The target is a nucleotide-binding universal stress protein of the UspA family, from Gammaproteobacteria.

Target sequence: MAQRVLIAVDFSPASAQALAVARQHFPQATRRLLQVLRPSDVAANSAAGAAHTGTSPLSSKDMRESAEKEAMEQLEAWAQEGEECGIDVGNAAEEIMRQAEEWGADMIVLGTRGRSQLANMLHGSATEWLIRHARQPVVVVHEVSMDDSIRAHLPPSEIAD

Starting minibinder: MSKRLYYSIEVTYRKLKVRRYIPGDDDPDDPIYVEDPDGRWLPVKSRKLANELLQEVFDYAIEEYRKRKAA

The two are predicted to dock like this:
């Protein structure tokens, strides 16, 4: 059976890299892009949308539907032909895990902001929760910024005697 | 003093040991490192080799998951 890879997307550089990793390593897989919106982001998006349109205030249901439609349009612009797209609202870790089970993912791939130096990786609470509780393998991609103190502890690119 | 951007790739599956690969950016002169099981950073000669090693970890993890799910 073809592999099924779920990719969580938040349009950050780390999530773009995560998607690239999934495409490069699983070119024959069925890939699904999932964005989970936080309720606070839905409120902010709806306020911006209302100001743009100049129309009446939105109800809570209308705010959610408008935010999901806008998010879906953006997500579809990132997707390649043959990739699936989904939008959920809620707790990121919980929604990602639920979709992985319901959709039948073989692997979960996500990008997140790096919180640690190269030698010690720390995850945000949502990512850490996923790693502990997901039944599927979890791949985390995050940015690492190396300064001089970090680089001093790495071996040179060529092997020294 | 400039800072250089890297991406860390970390694979986790239950009792599987985590292996990290630090691909360089798009600059071909940037070093590429692979973390061995002891936590040492080993330079690799090519992005192709780094990707092949990572592919093996991905394939192993999915295979182990599918075995357990099928049980």
């Amino acid at each position: 059976m073809a592999q099924r890879v779920l990719i969580a997307v938040d349009f950050s550089p780390a999530s773009a890299q995560a998607l690239a990793v999934a495409r490069q390593h699983f070119p024959q897989a069925t890939r699904r892009l999932l964005q989970v919106l936080r309720p606070s982001d839905v409120a902010a998006n709806s306020a911006a949308g209302a100001a743009h349109t100049g129309t009446s205030p939105l109800s809570s249901k209308d705010m959610r539907e408008s935010a999901e439609k806008e998010a879906m349009e953006q997500l579809e612009a990132w997707a390649q032909e043959g990739e699936e797209c989904g939008i959920d609202v809620g707790n990121a870790a919980e929604e990602i895990m639920r979709q992985a089970e319901e959709w039948g993912a073989d692997m979960i791939v996500l990008g997140t902001r790096g919180r640690s130096q190269l030698a010690n990786m720390l995850h945000g609470s949502a990512t850490e929760w996923l790693i502990r509780h997901a039944r599927q393998p979890v791949v985390v991609v995050h940015e690492v910024s190396m300064d001089d103190s970090i680089r001093a502890h790495l071996p040179p690119s060529e092997i020294a005697d | 003093m400039s800072k250089r951007l890297y991406y860390s790739i970390e694979v986790t599956y239950r009792k599987l040991k985590v292996r990290r690969y630090i691909p360089g950016d798009d600059d071909p002169d940037d070093p590429i490192y692979v973390e061995d099981p002891d936590g040492r950073w080993l330079p690799v000669k090519s992005r192709k080799l780094a990707n092949e090693l990572l592919q093996e970890v991905f394939d192993y993890a999915i295979e182990e998951y599918r075995k357990r799910k099928a049980a």

All structures and outcomes here are computed predictions, not laboratory measurements.

What happens when the starting binder, our first baseline, takes the swaps Y7I, N51V and R66M? Its Tyr7, in the first strand, touches target Gln17, Val141 and Glu143. In its helix, Asn51 touches target His25, while Arg66 hydrogen-bonds to the backbone of target Met1 and Ala2 and forms a salt bridge with Asp106.

Result: Predicted binding is essentially unchanged, and the baseline stays. Ile7 keeps only target Gln17, Val51 adds Gln24, and Met66 merely rests on Asp106. Binder Lys69 takes over the salt bridge, perhaps offsetting the losses.

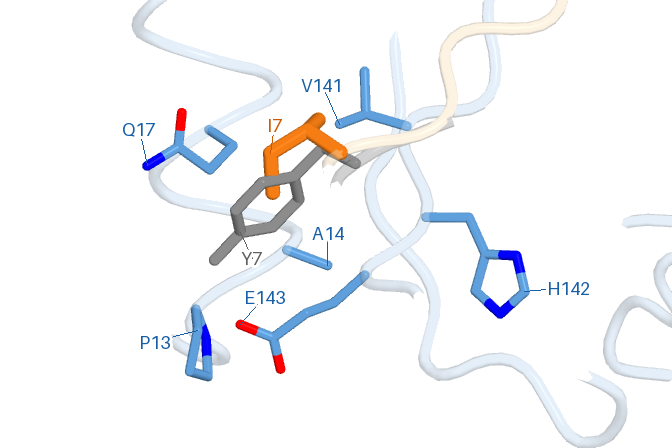
Y7I near target Gln17, Val141 and Glu143, with the old side chain gray, the new one orange and target residues blue. Here and below, any dashes link polar atoms that lie close in one sampled model; the text counts only contacts that most of the models share.

What does P43F do in the binder's fourth strand, where Pro43 only grazes target Pro155, Pro156 and Ile159?

Result: The predicted effect is neutral, so the swap is dropped. Phe43 contacts target Ser157 and gains a backbone hydrogen bond there, apparently of little value.

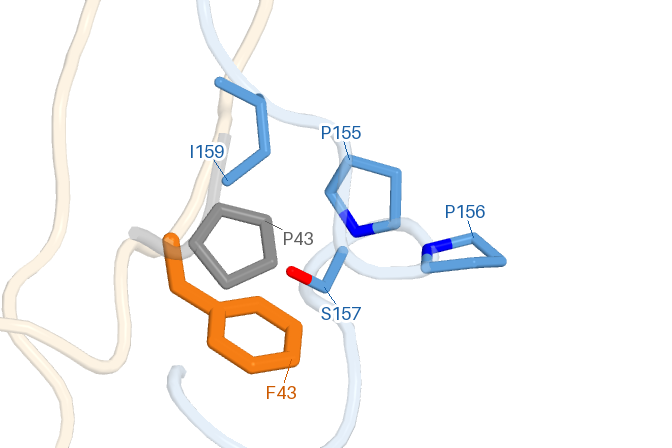
P43F beside target Pro155, Pro156, Ser157 and Ile159.

How does the first strand respond to R4F, S8M and Y13W? Binder Arg4 and Ser8 pair through their backbones with target Met146 and His142, respectively, and Tyr13 lies against target Gln136 and Pro137.

Result: Predicted affinity holds about level, and the baseline stands. Both pairings survive, Met8 reaches target Met121, and Trp13 keeps tyrosine's contacts while hydrogen-bonding to the backbone of target Arg135. Backbone pairing can accommodate varied side chains, which may explain the tolerance.

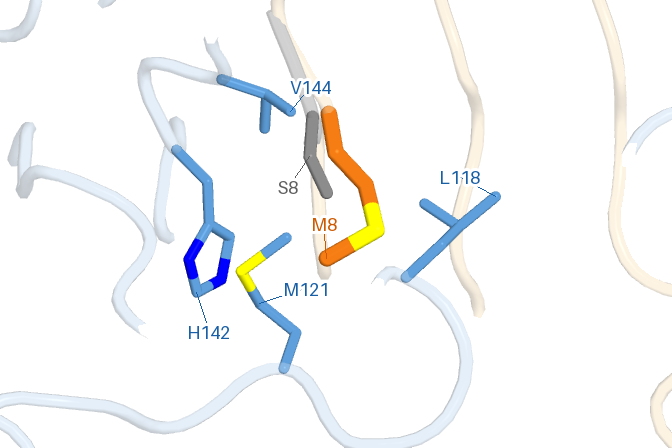
S8M among target Leu118, Met121, His142 and Val144.

Does N51F matter, given that binder Asn51 touches just His25 on a target helix?

Result: Predicted binding stays about the same, and Asn51 remains. Like valine earlier, Phe51 adds target Gln24 without benefit, suggesting a permissive position.

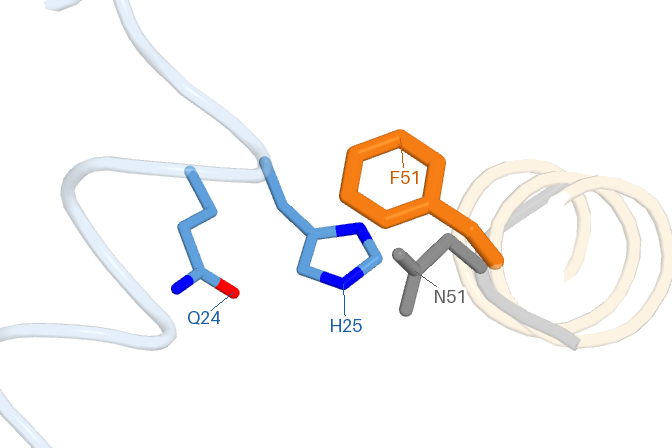
N51F next to target Gln24 and His25.

What follows from W41T in the fourth strand, where binder Trp41 rests against target Leu118, Leu154 and Pro155?

Result: Predicted binding is improved, and this design becomes the baseline. Thr41 touches only target Leu154, so the contacts do not explain the gain. Threonine suits strands, and removing the bulky ring may let the surfaces settle together.

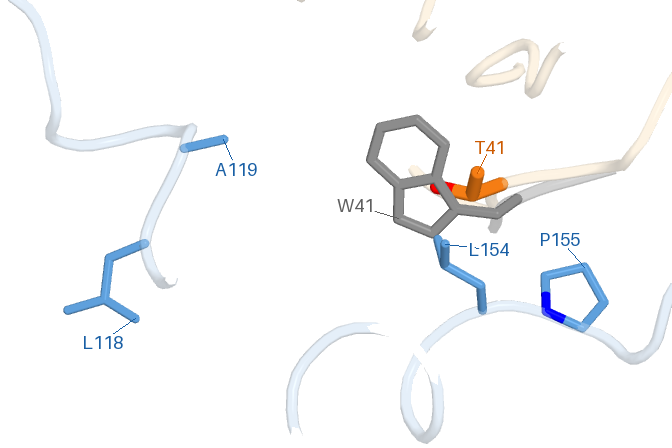
W41T with target Leu118, Ala119, Leu154 and Pro155.

How do R4Y, T12S and D36L fare together? Binder Arg4 sits near the like-charged target Arg151, Thr12 touches target Ile131 and pairs with Val138, and Asp36, in the third strand, has no lasting target contact.

Result: Predicted affinity rises, and all three swaps enter the baseline. Tyr4 keeps its backbone pairing, lies against target Met146, Asp148 and Arg151, and hydrogen-bonds to Asp148. Ser12 keeps its pairing but loses target Ile131, and Leu36 stays clear of the target. The new contacts and relief of repulsion at position 4 could contribute, but no swap is isolated, and the earlier design with Phe4 also removed that charge without gain.

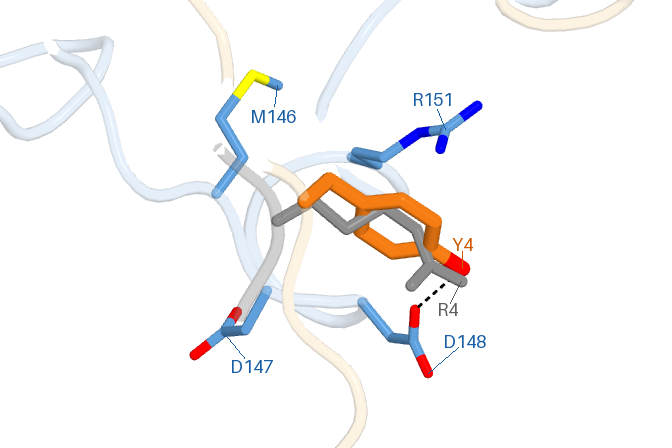
R4Y beside target Met146, Asp147, Asp148 and Arg151.

What comes of S8E, Y13A and F58M? Binder Ser8 now touches target Met121, and Tyr13 covers target Gln136 and Pro137. From the binder helix, Phe58 meets a largely hydrophobic target patch of Val21, His25, Phe26, Met107 and Val139.

Result: The design is predicted to bind far worse and is discarded. Glu8 trades target Met121 for Val144, Ala13 has no steady partner, and Met58 loses target Val21. Each loss could matter.

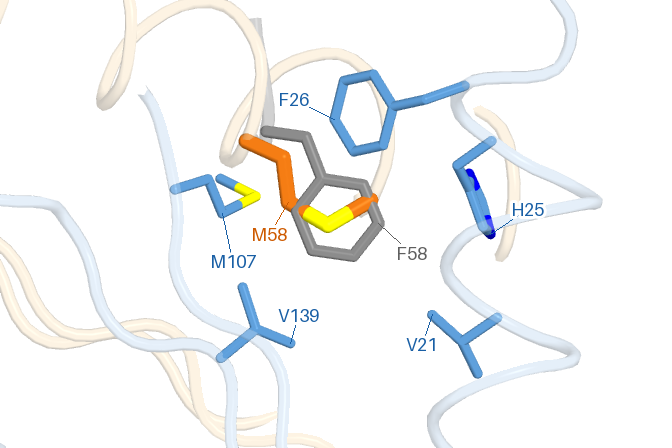
F58M amid target Val21, His25, Phe26, Met107 and Val139.

What about Y7L alone, replacing the binder ring that spans target Gln17, Val141 and Glu143?

Result: Predicted affinity falls sharply, so Tyr7 stays. Leu7 keeps target Gln17 and Val141, but both it and binder Leu5 lose Glu143. Shorter reach is an incomplete explanation, since Ile7 touched even less and was tolerated, albeit with other swaps on an earlier baseline.

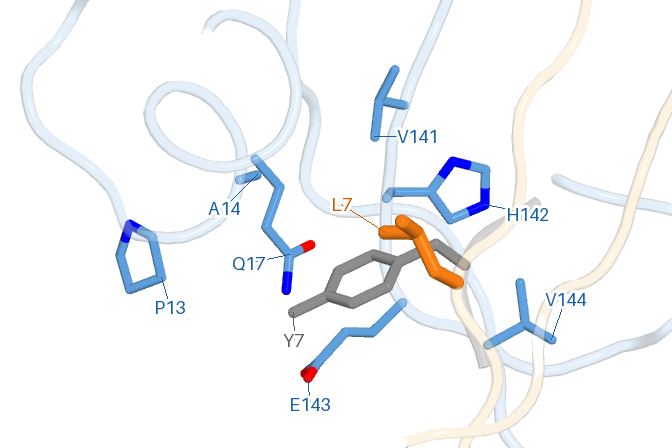
Y7L near target Gln17, Val141, His142 and Glu143.

How does Y7L behave alongside S8E and F58M? The binder residues replaced touch target Glu143, Met121 and Val21, respectively, among other partners.

Result: This design comes out far behind in the prediction and is set aside. All those contacts vanish, although Glu8 gains a hydrogen bond to target His142. Y7L is costly by itself, so the other swaps cannot be judged here.

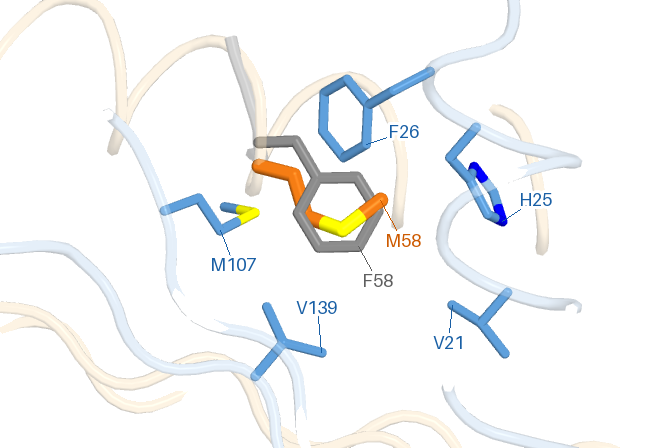
F58M facing target Val21, His25, Phe26, Met107 and Val139.

What is the effect of adding charges with S2K, L5K and S8E? Binder Ser2, in the opening loop, brushes target Asp147 and Asp148, while Leu5 touches target Glu143 and Ser8 touches Met121.

Result: The predicted effect is strongly negative, and the baseline holds. Lys2 pairs with the backbone of target Asp148, while Lys5 and Glu8 form salt bridges with target Glu143 and Arg115. Yet binder Tyr21, Thr41 and Leu42 lose target Leu118, Leu154 and Pro155, respectively. Charges are costly to strip of water, and the new bridges may not repay that.

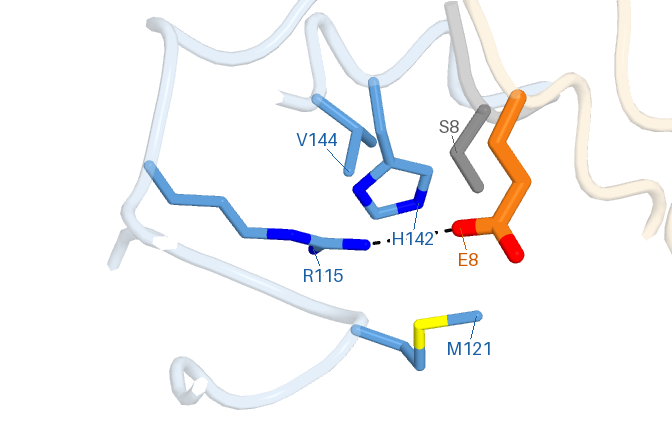
S8E among target Arg115, Met121, His142 and Val144.

What does S2K do alone, where binder Ser2 skims target Asp147 and Asp148?

Result: Predicted binding is practically unchanged, and Ser2 is retained. The backbone bond to target Asp148 returns, while binder Thr41 and Leu42 again lose their contacts. The previous drop therefore probably involves L5K or S8E.

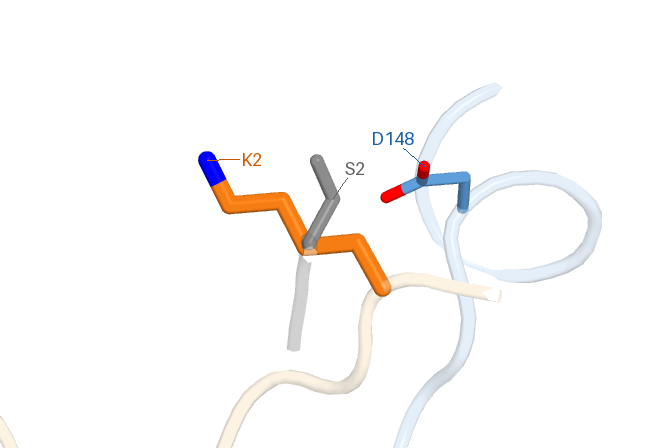
S2K beside target Asp148.

Where do L5K, S8E and F58M lead? Binder Leu5 touches target Glu143, Ser8 touches Met121, and Phe58 occupies the patch around target Phe26.

Result: Predicted binding is greatly reduced, so none is kept. Lys5 now only skirts target Glu143 and Val144, suggesting its salt bridge is unreliable. Glu8 again loses target Met121, and Met58 loses Val21, leaving the cause unresolved.

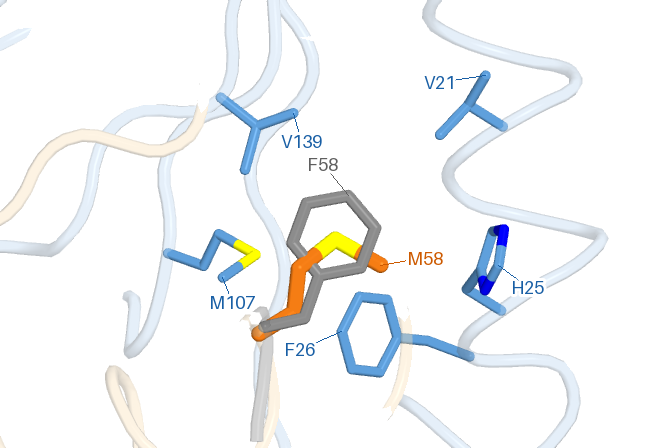
F58M with target Val21, His25, Phe26, Met107 and Val139.

How does the binder take S2N, S12T and Y65R? Its Ser2 lies near target Asp148 and Ser12 pairs with Val138, while Tyr65, late in its helix, covers target Asp106, Arg135, Gln136 and Pro137.

Result: Predicted affinity falls steeply, and the baseline is kept. Asn2 pairs with target Asp148, and Thr12 regains Ile131. Arg65 forms a salt bridge with target Asp106 and bonds to the backbone of Ala105 and Arg135, but binder Ile62 loses target Gln3 and Asp106. Since Thr12 served in earlier baselines and position 2 tolerates lysine, losing the tyrosine ring is a plausible, unproven cause.

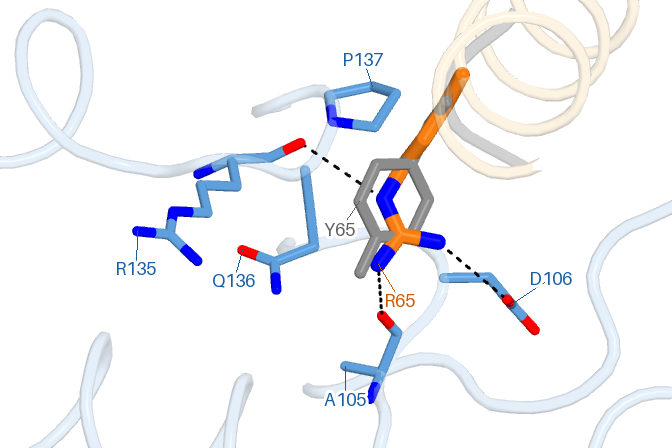
Y65R near target Ala105, Asp106, Arg135, Gln136 and Pro137.

What happens with K45S, D59S and R66A? Binder Lys45, in a loop, grazes target Ser157, and Asp59, in the helix, grazes target Gln3 and Phe26. Binder Arg66 bonds to target Met1, Ala2 and Asp106.

Result: The design is predicted to bind much worse and is dropped. None of the new residues holds a target contact. Losing Arg66 may matter most, because no replacement salt bridge appears as it did with Met66, but the swap is not isolated.

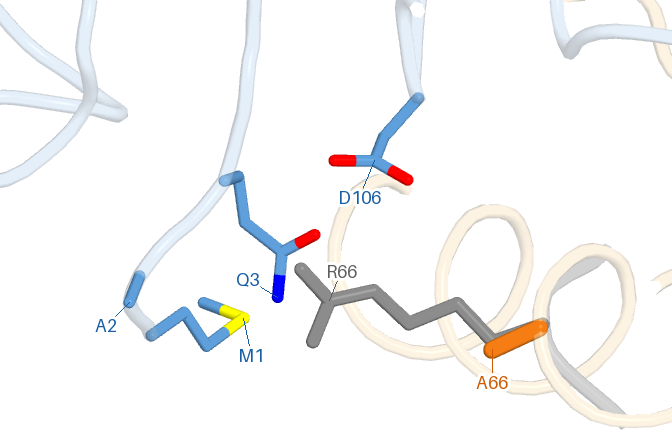
R66A with target Met1, Ala2, Gln3 and Asp106.

What does Y13A do by itself, where binder Tyr13 lies on target Gln136 and Pro137?

Result: The predicted effect is negative and large, so Tyr13 stays. Ala13 scarcely reaches target Pro137, and binder Val11 loses target Val139. Aromatic rings stack well on proline, and the earlier tolerance of Trp13 suggests this site needs such a broad face.

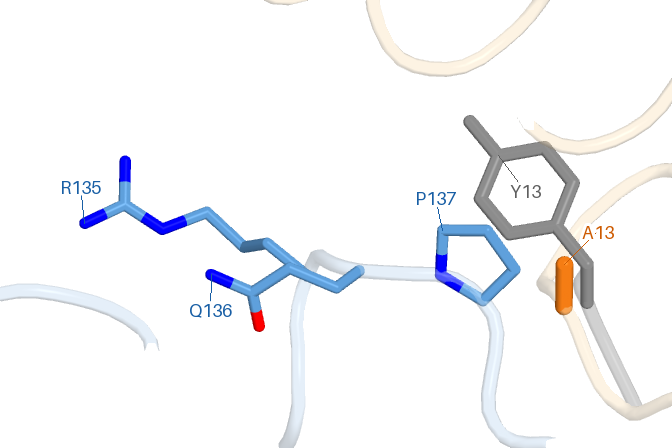
Y13A beside target Arg135, Gln136 and Pro137.

How do E10W, F58Y and I62T compare with the baseline? Binder Glu10 hydrogen-bonds to target His123 and pairs with Val140, Phe58 sits in the hydrophobic patch, and Ile62 touches target Gln3, Phe26, Asp106 and Met107.

Result: They come out far behind in the prediction and are discarded. Trp10 keeps only the backbone pairing, Tyr58 hydrogen-bonds to target His25 but loses Val21, and Thr62 touches only target Ala2. Both the lost His123 bond and added polarity at the patch may contribute.

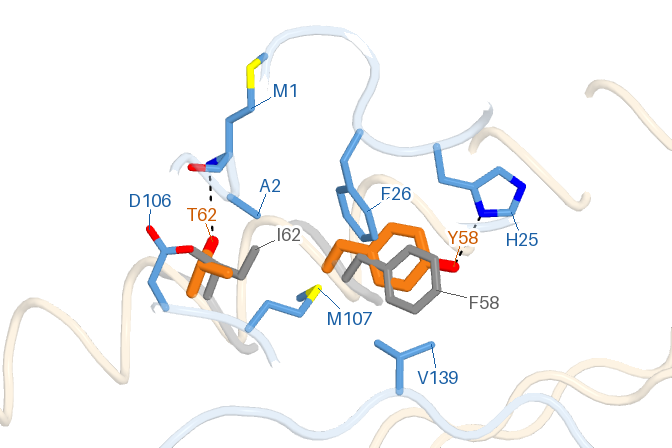
F58Y and I62T near target Ala2, His25, Phe26, Met107 and Val139.

What about S8T, A61N and Y65W? Binder Ser8 touches target Met121, Ala61 rests on target Pro137 from the helix, and Tyr65 spans target Asp106 and Arg135 to Pro137.

Result: Predicted binding is sharply reduced, and the baseline remains. The new residues keep similar partners, so their contacts explain little. Binder Tyr21 loses target Leu118 and Val144, and Thr41 loses Leu154, perhaps because larger side chains shift the fit.

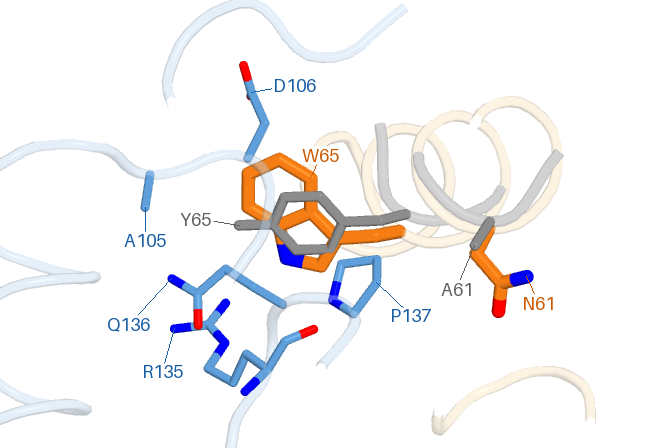
Y65W and A61N near target Asp106, Arg135, Gln136 and Pro137.

What does S8E do alone, where binder Ser8 touches target Met121 and pairs with His142?

Result: Predicted affinity drops substantially, and Ser8 is kept. Glu8 forms a salt bridge with target Arg115 but loses Met121. Binder Tyr4 and Glu10 lose their hydrogen bonds to target Asp148 and His123, and Tyr21 loses target Leu118. Since serine and methionine are tolerated, the charge probably suits this partly hydrophobic site poorly. This swap could account for the drop in every design containing it.

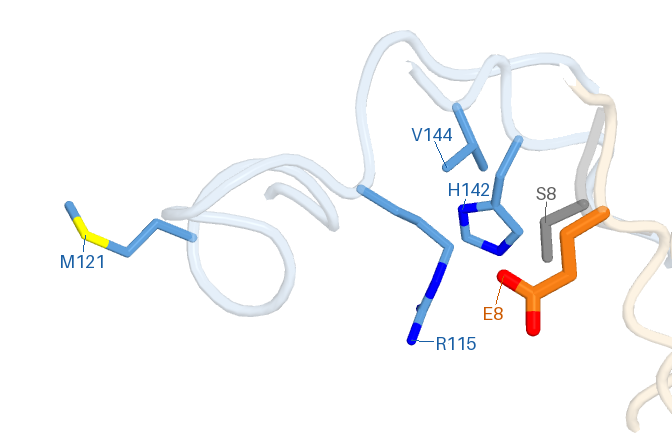
S8E with target Arg115, Met121, His142 and Val144.

The best design carries W41T, R4Y, T12S and D36L. It is predicted to bind far better than the start, with a confidently modelled interface.

Its sequence: MSKYLYYSIEVSYRKLKVRRYIPGDDDPDDPIYVELPDGRTLPVKSRKLANELLQEVFDYAIEEYRKRKAA

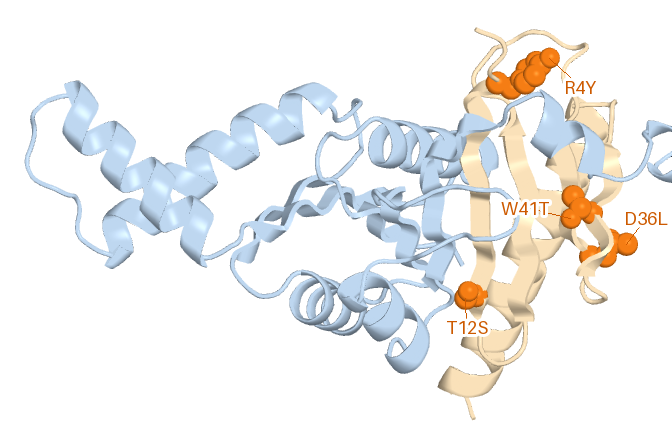
The final complex, with the target pale blue, the binder pale orange and side chains that differ from the start as orange spheres.

The predictions favor a binder strand whose positions 4, 6, 8, 10 and 12 pair with the backbone of target Met146, Val144, His142, Val140 and Val138. Along it, the clearest preferences are tyrosine over leucine at 7, an uncharged residue over glutamate at 8, and an aromatic ring at 13 against target Pro137. In the fourth strand, they favor threonine over tryptophan at 41.

Support for the rest comes only from grouped swaps. The favored binder has Tyr4 beside target Asp148 and Arg151, Glu10 bonding to target His123, hydrophobic Phe58 and Ile62 around target Phe26 and Met107, small Ala61 and aromatic Tyr65 on target Pro137, and Arg66 paired with target Asp106. Binder positions 2, 43 and 51 appear permissive. Overall, the predictions favor preserving this packing and avoiding swaps that trade it for an extra salt bridge or hydrogen bond.